Biochemist: The target is a DUF1843 domain-containing protein from a Hyphomicrobiales bacterium.

Target sequence: MPRAFDPETVKIIALAYDSAWHEIEAASAKPMSPAQRTKASAELTKHLLAAVEGGERDPDKLRLIALESMKTK

Starting nanobody, numbered sequentially: QVKLEESGGGLVQAGRSLRLSCAASEHISSLFLMGWFRQAPGKERESVAVIFDGGKFTSYADSVKGRFTISRDNAKKTLYLQMNSLKPEDTAVYYCAAHKGGSSSTISWGQGTQVTVSS

Modelled complex:
Amino acid sequence: MPRAFDPETVKIIALAYDSAWHEIEAASAKPMSPAQRTKASAELTKHLLAAVEGGERDPDKLRLIALESMKTK
Amino acid sequence: QVKLEESGGGLVQAGRSLRLSCAASEHISSLFLMGWFRQAPGKERESVAVIFDGGKFTSYADSVKGRFTISRDNAKKTLYLQMNSLKPEDTAVYYCAAHKGGSSSTISWGQGTQVTVSS
Repeated sequence: MPRAFDPETVKIIALAYDSAWHEIEAASAKPMSPAQRTKASAELTKHLLAAVEGGERDPDKLRLIALESMKTK
Repeated sequence: QVKLEESGGGLVQAGRSLRLSCAASEHISSLFLMGWFRQAPGKERESVAVIFDGGKFTSYADSVKGRFTISRDNAKKTLYLQMNSLKPEDTAVYYCAAHKGGSSSTISWGQGTQVTVSS
């Protein structure tokens, strides 16, 4: 499939990232270190992009898929 | 909001190269998303190359893979698009885009720079 994103899809990815990241920070008992933040952000981004490549475009579903994927392992 | 200014567009013959630059008003190393989009006459704007999560993930449109390279210089707050082996189909206005993670859902756009590829 072409990997060209339209601007709406890019906005949807950004919205899902922002909302998922907010939830991760709110659930943290302590502030994350810079290294922890970098690792968590990379994992979140990886799972979001995979879901978008799989065809998902609902920002709420993307947020949930990515958060659930980060809990495994 | 990040201010973005594109430069480097112009008229070039097919098969030749151009490098686009996008100067940002802020440091770019921590931005969640930066990228290049293009819009040809009568078509919707589409992504060409996008860097996610500070460069950990990069996506290219299939039509430009192997020919275009996105890169950045954090010290200069500048995003680049190296466009090699240009084709008439690459003719479009090229836009720089950026988004801060965790602070805003708004995508910041530049004003665009015209690239015209003649056969």

Structural biologist: Every structure and binding change here is a computational prediction, not an observation.

Biochemist: The binder's F32, in CDR1, rests against target I13, Y17 and T45. Should I expect F32L to boost binding?

Structural biologist: No, expect a steep decline. The mutant has no reliable docked arrangement, so this starting design may depend on the broad aromatic ring.

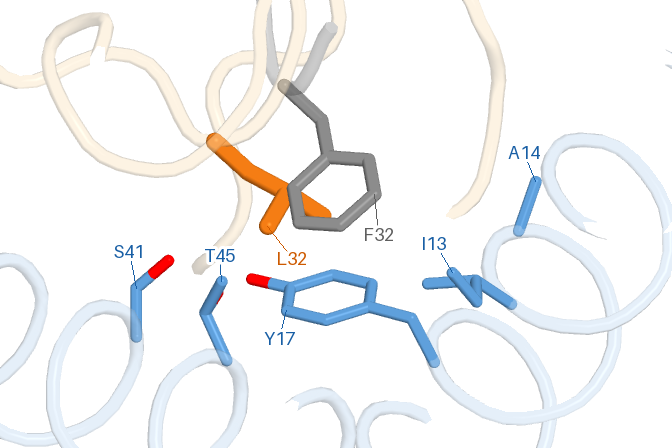
F32L near target I13, Y17 and T45, with the old side chain gray, the new one orange and target residues blue. Each close-up shows one of several predicted models, with close polar atoms joined by dashes; the text goes by what most predictions agree on, which may be fewer bonds.

Biochemist: S105, in the binder's CDR3, only grazes target D18. Does S105G make a better or worse binder?

Structural biologist: A better one, as predicted. The glycine backbone hydrogen-bonds to target K11 and D18, and binder S103 and S104 gain backbone bonds to D18. Glycine's flexibility probably lets the loop settle against the helix. This becomes the parent.

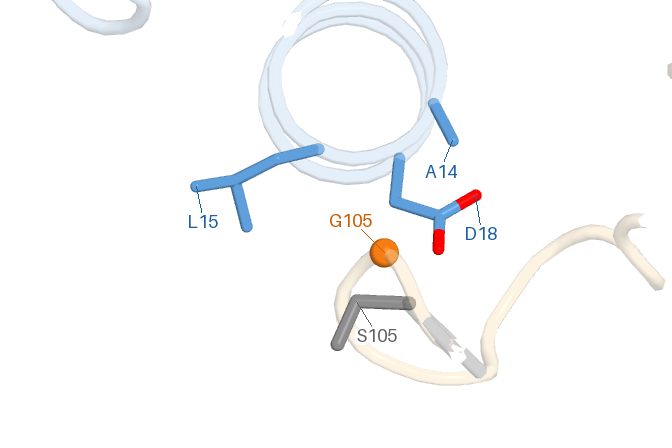
S105G beside target A14, L15 and D18.

Biochemist: Consider G102N/S103V, where both original backbones bond to target D18. Does it raise, lower or preserve binding?

Structural biologist: It lowers predicted binding. Both new residues merely brush D18, and binder S104 loses its bond too. Larger side chains may distort the turn, though either change could be responsible.

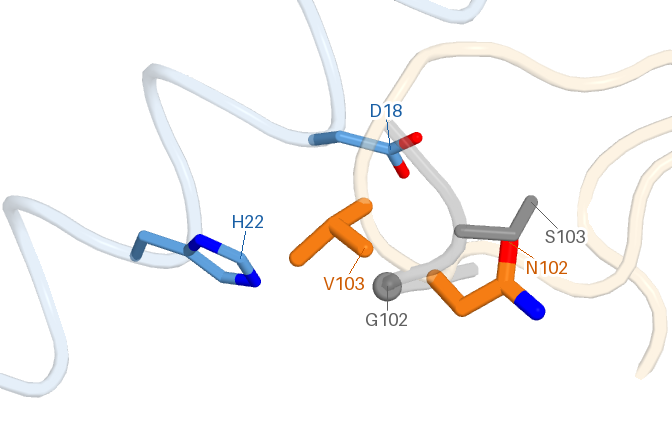
G102N/S103V near target D18 and H22.

Biochemist: Binder L33, in CDR1, contacts target V10, while G101, in CDR3, hardly reaches D18. Does L33M/G101P bind more or less tightly than the parent?

Structural biologist: More tightly, in the model. Methionine keeps the V10 contact, and proline lies against target Y17. Proline may also stiffen the loop, but the two contributions cannot be separated. Both carry forward.

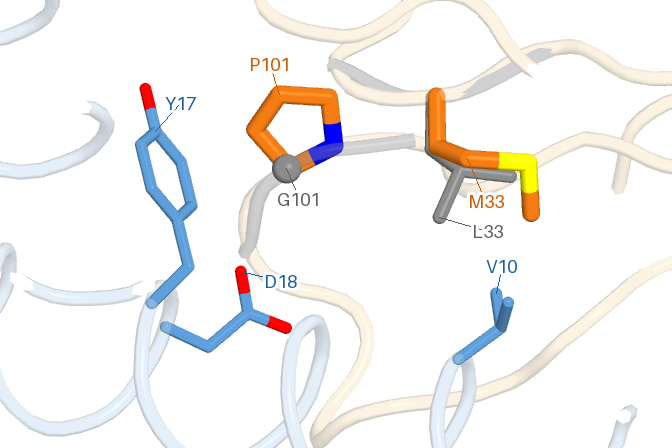
L33M/G101P with target V10, Y17 and D18.

Biochemist: The binder's D53, in CDR2, hydrogen-bonds to target S41 and the A42 backbone, and touches T45. Should D53N boost binding?

Structural biologist: No, expect little change. Asparagine bonds to S41 and T45 instead, suggesting that this polar patch does not need a negative charge. The parent stays.

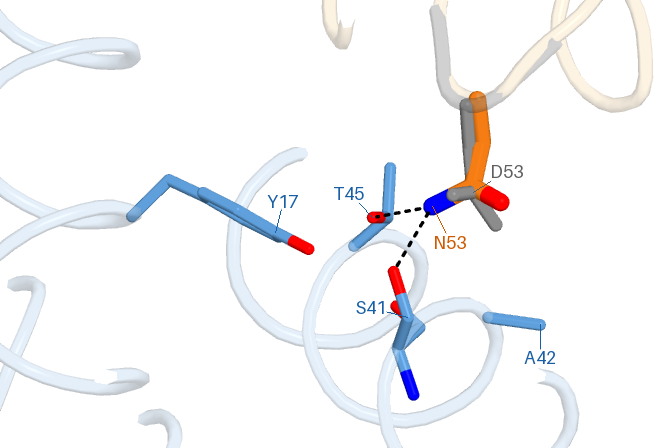
D53N beside target S41, A42 and T45.

Biochemist: Binder F32 still touches target I13, Y17 and T45, and the S104 backbone bonds to D18. Is F32L/S104N better or worse?

Structural biologist: Neither; it is predicted to be comparable. Leucine keeps Y17 and T45, and N104 keeps the backbone bond, although binder D53 loses its bonds to S41 and A42. Perhaps the improved CDR3 now makes the ring dispensable.

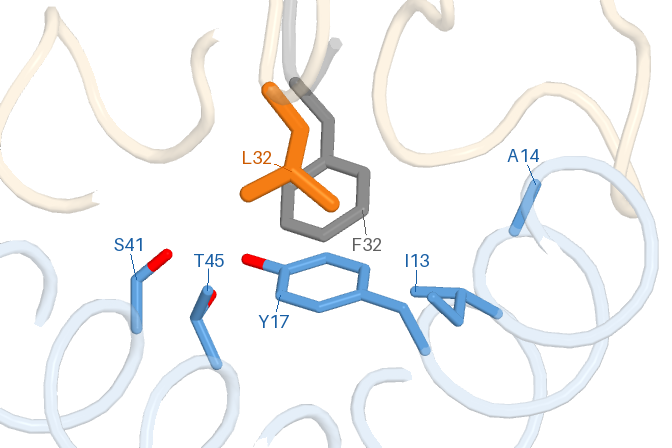
F32L near target I13, Y17 and T45.

Biochemist: Consider S104N alone, at that backbone contact with target D18. What happens to binding?

Structural biologist: It is preserved in the prediction. The bond survives, presumably because it does not involve the side chain.

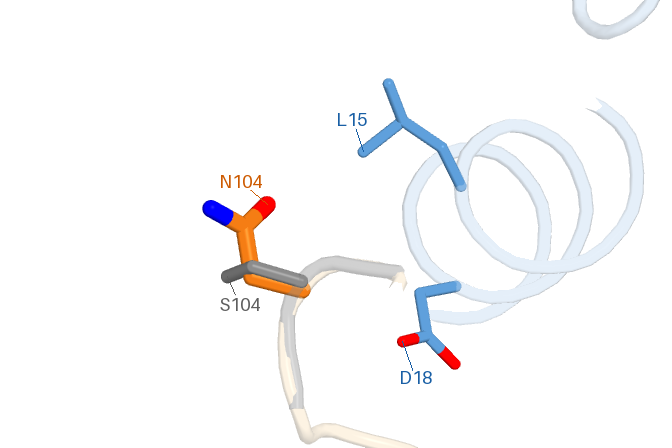
S104N beside target L15 and D18.

Biochemist: K56, in the binder's CDR2, leans on target A42. Does K56I bind more or less tightly?

Structural biologist: About equally, by the model. Isoleucine scarcely reaches A42, so that contact probably contributes little.

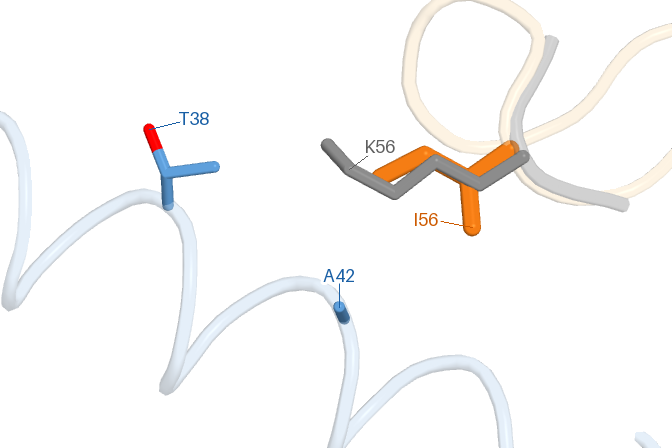
K56I near target T38 and A42.

Biochemist: D53N/S104N alters the binder residues bonded to target S41 and A42, and to D18. Should I expect a boost?

Structural biologist: No, expect no real change. N53 bonds to S41 and T45, and N104 holds D18, just as each does separately.

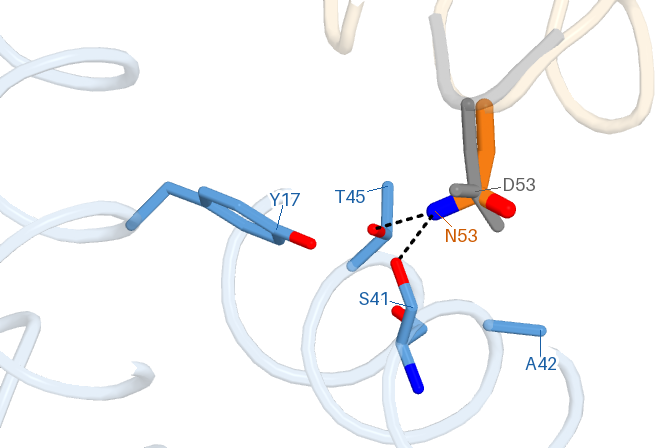
D53N with target S41, A42 and T45.

Biochemist: Binder F57, in CDR2, covers target T45, K46 and L49, and the S103 backbone bonds to D18. Is F57Q/S103K better or worse?

Structural biologist: A worse binder is predicted. Glutamine keeps T45 and L49 but loses K46, and lysine gives up the D18 bond despite its complementary charge. Reduced hydrophobic cover or a disturbed turn could explain it.

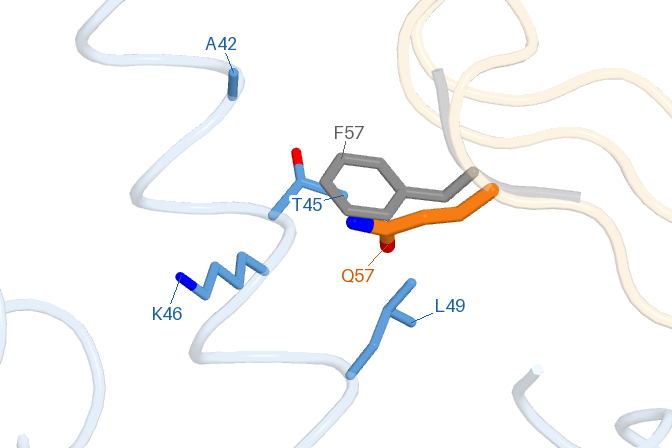
F57Q facing target T45, K46 and L49.

Biochemist: Consider S59A/P101L. Binder S59, in CDR2, bonds to the target's R3 backbone and touches F5, while P101 contacts Y17. Does binding rise, fall or hold?

Structural biologist: It falls sharply in the model. Alanine cannot make the R3 bond. Leucine still touches Y17, but binder G105 loses its bond to target K11, and I107 loses V10, hinting that CDR3 shifts.

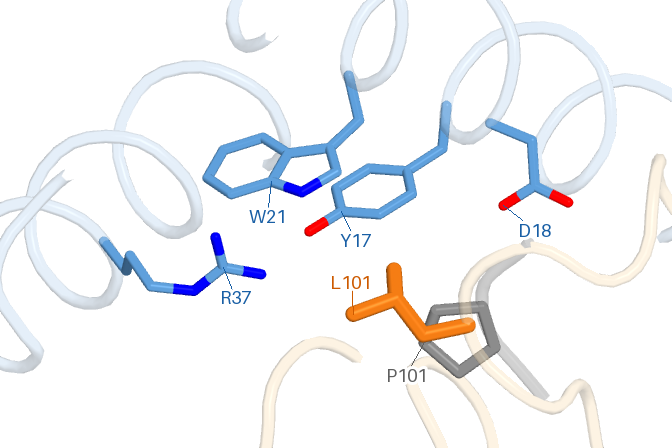
P101L among target Y17, D18, W21 and R37.

Biochemist: What about P101L/S104K, at the binder's contacts with target Y17 and D18: tighter or weaker?

Structural biologist: Much weaker, as computed. Both contacts persist, but binder G105 again loses target K11. Suspicion falls on the shared leucine, though it is not isolated.

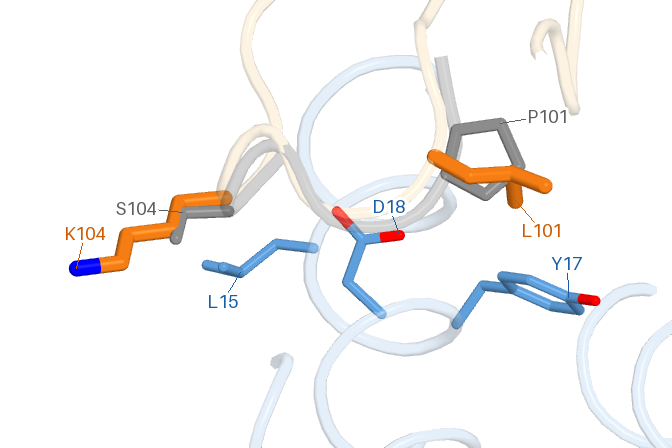
P101L/S104K beside target L15, Y17 and D18.

Biochemist: Binder F57 lies over target T45, K46 and L49, and P101 against Y17. Should F57G/P101I boost binding?

Structural biologist: No, expect a large decline. Glycine leaves that patch almost bare. Isoleucine keeps Y17, but the binder's G105 bond to target K11 goes, as do contacts with P7 and V10. Both changes may hurt.

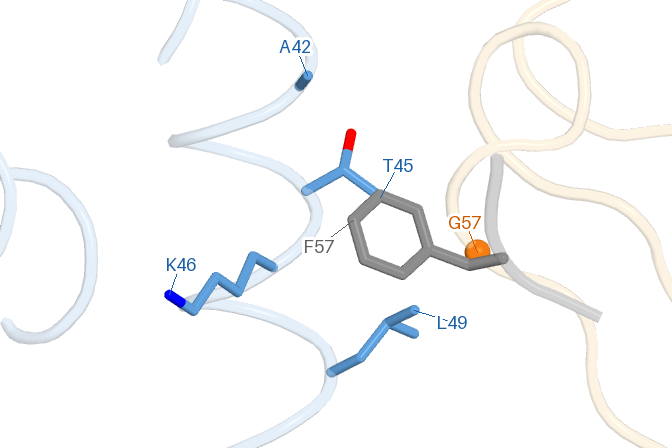
F57G facing target T45, K46 and L49.

Biochemist: Binder S104 holds target D18 through its backbone. Is S104W better or worse?

Structural biologist: Neither; the prediction is comparable. Tryptophan keeps the bond and reaches target L15, S19 and H22, while binder G105 loses K11. The extra packing may offset that loss, or that bond may matter little by itself.

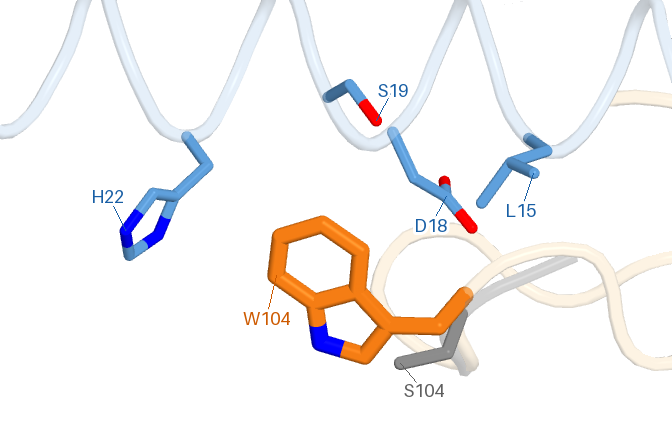
S104W alongside target L15, D18, S19 and H22.

Biochemist: Consider I107T. The binder's I107, in CDR3, nestles against target V10 and K11. What does it do to binding?

Structural biologist: It greatly lowers predicted binding. Threonine makes no lasting contact, and binder H99, P101 and G105 lose their holds on target D18, Y17 and K11, respectively. Isoleucine probably provides a hydrophobic anchor for the whole loop.

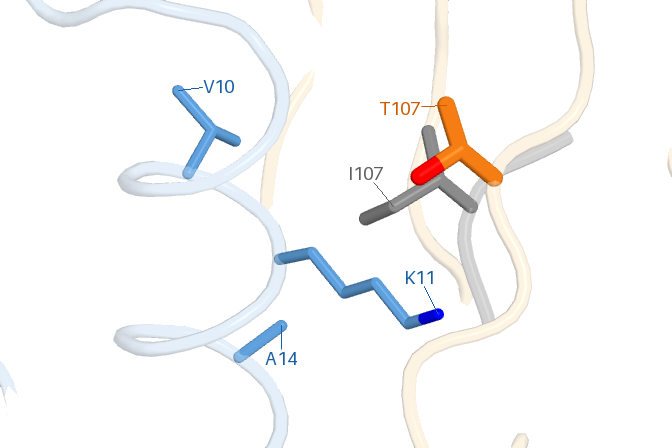
I107T near target V10, K11 and A14.

Biochemist: Binder F32 touches target I13, Y17 and T45, and D53 bonds to S41 and A42. Does F32L/D53N bind more or less tightly?

Structural biologist: More tightly, the model says. Leucine keeps only Y17, while asparagine bonds to S41 and T45. Binder F52 now reaches target T45, F57 reaches M1, and S47 pairs backbones with F5. Neither change helped in earlier mutants, so together they may let the binder seat differently. This is the new parent.

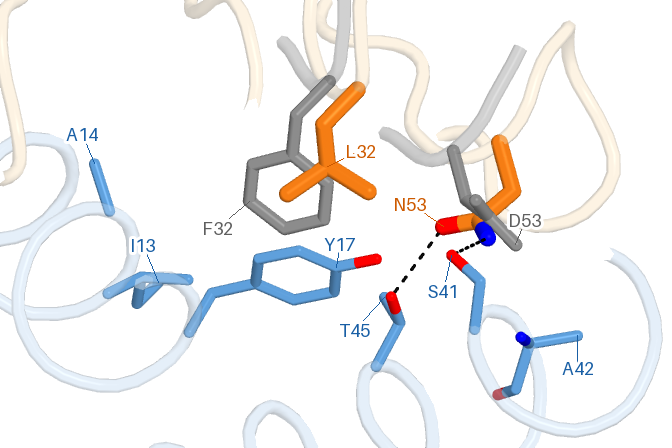
F32L/D53N with target I13, Y17, S41 and T45.

Biochemist: Binder N53 bonds to target S41 and T45, and F57 spans M1, A42, T45, K46 and L49. Should N53S/F57M boost binding?

Structural biologist: No, expect a big drop. Serine loses S41, and methionine loses M1 and A42. The shorter polar group and the missing ring may each contribute.

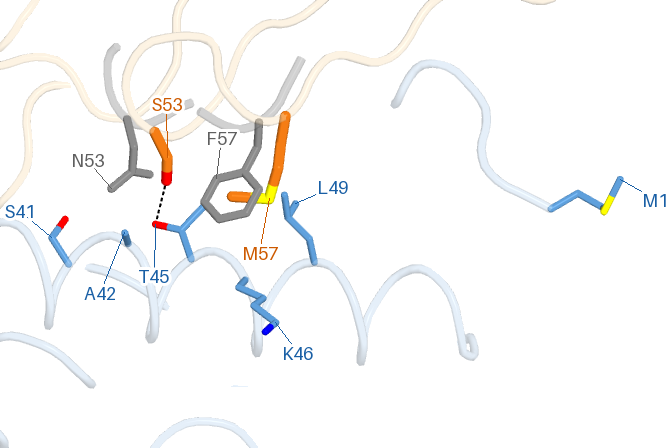
N53S/F57M near target M1, S41, A42, T45 and L49.

Biochemist: Binder S59 touches target M1 and bonds to the P2 and R3 backbones, and P101 contacts Y17. Is S59R/P101E better or worse?

Structural biologist: Neither, as predicted. Arginine trades those bonds for a salt bridge to target E53. Glutamate keeps Y17, bonds to target W21 and pairs with R37, but sits near the like-charged E25. Gains and losses may cancel, and proline is apparently not indispensable. The parent stays.

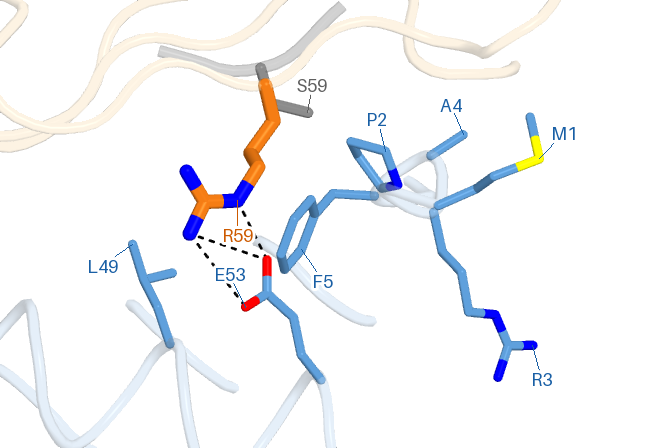
S59R near target M1, R3, F5 and E53.

Biochemist: Consider H99L/S104R. Binder H99, in CDR3, touches target A14 and hydrogen-bonds to D18, as the S104 backbone does. Does binding rise, fall or hold?

Structural biologist: Predicted binding falls a long way. Leucine touches V10 and A14 but cannot bond to D18, whereas R104 keeps its backbone bond. Since position 104 tolerates other bulky or polar residues, losing histidine is the likelier cause.

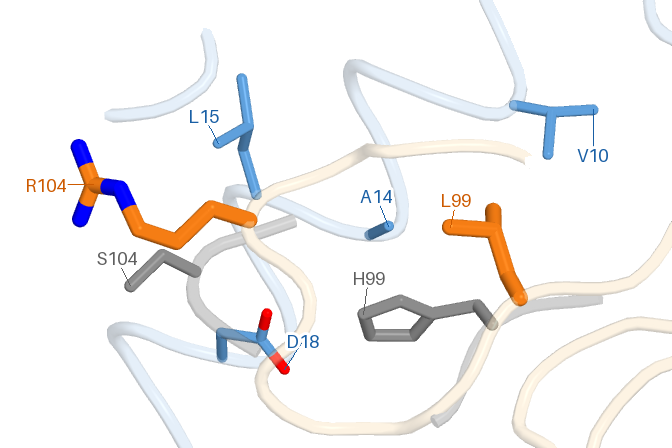
H99L/S104R with target V10, A14 and D18.

Biochemist: Which design is best overall?

Structural biologist: The one carrying F32L/L33M/D53N/G101P/S105G, predicted to bind far better than the start, with a confidently modelled interface.

Final sequence: QVKLEESGGGLVQAGRSLRLSCAASEHISSLLMMGWFRQAPGKERESVAVIFNGGKFTSYADSVKGRFTISRDNAKKTLYLQMNSLKPEDTAVYYCAAHKPGSSGTISWGQGTQVTVSS

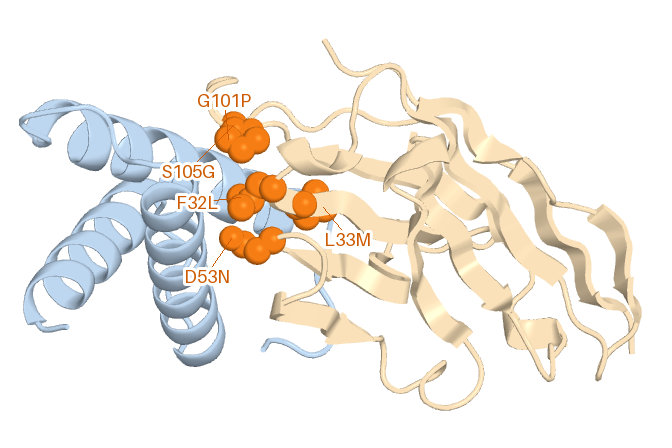
The final complex, with the target pale blue, the binder pale orange and side chains that differ from the start as orange spheres.

Biochemist: What does this target want from a binder?

Structural biologist: The predictions favor a CDR3 that surrounds target D18 with hydrogen bonds, from H99 and the backbone of residues 102 to 105. Glycine suits 105, G102 and S103 are best kept, and 104 is permissive. Hydrophobic I107 appears to anchor the loop on target V10 and K11, with P101 against Y17.

In CDR2, they favor aromatic F57 over target T45, K46 and L49, and N53 bonding to S41 and T45, together with L32 in CDR1. Binder F52, S59 and framework residues F37, R45, S47 and W109 hold the target's N-terminal stretch, though only S59 is varied here.

Avoid threonine at 107. On the evidence of paired changes, also avoid removing the F57 ring or H99, crowding 102 and 103, or placing leucine or isoleucine at 101. Judge position 32 in context, since the same leucine appears in both a large predicted loss and the best design.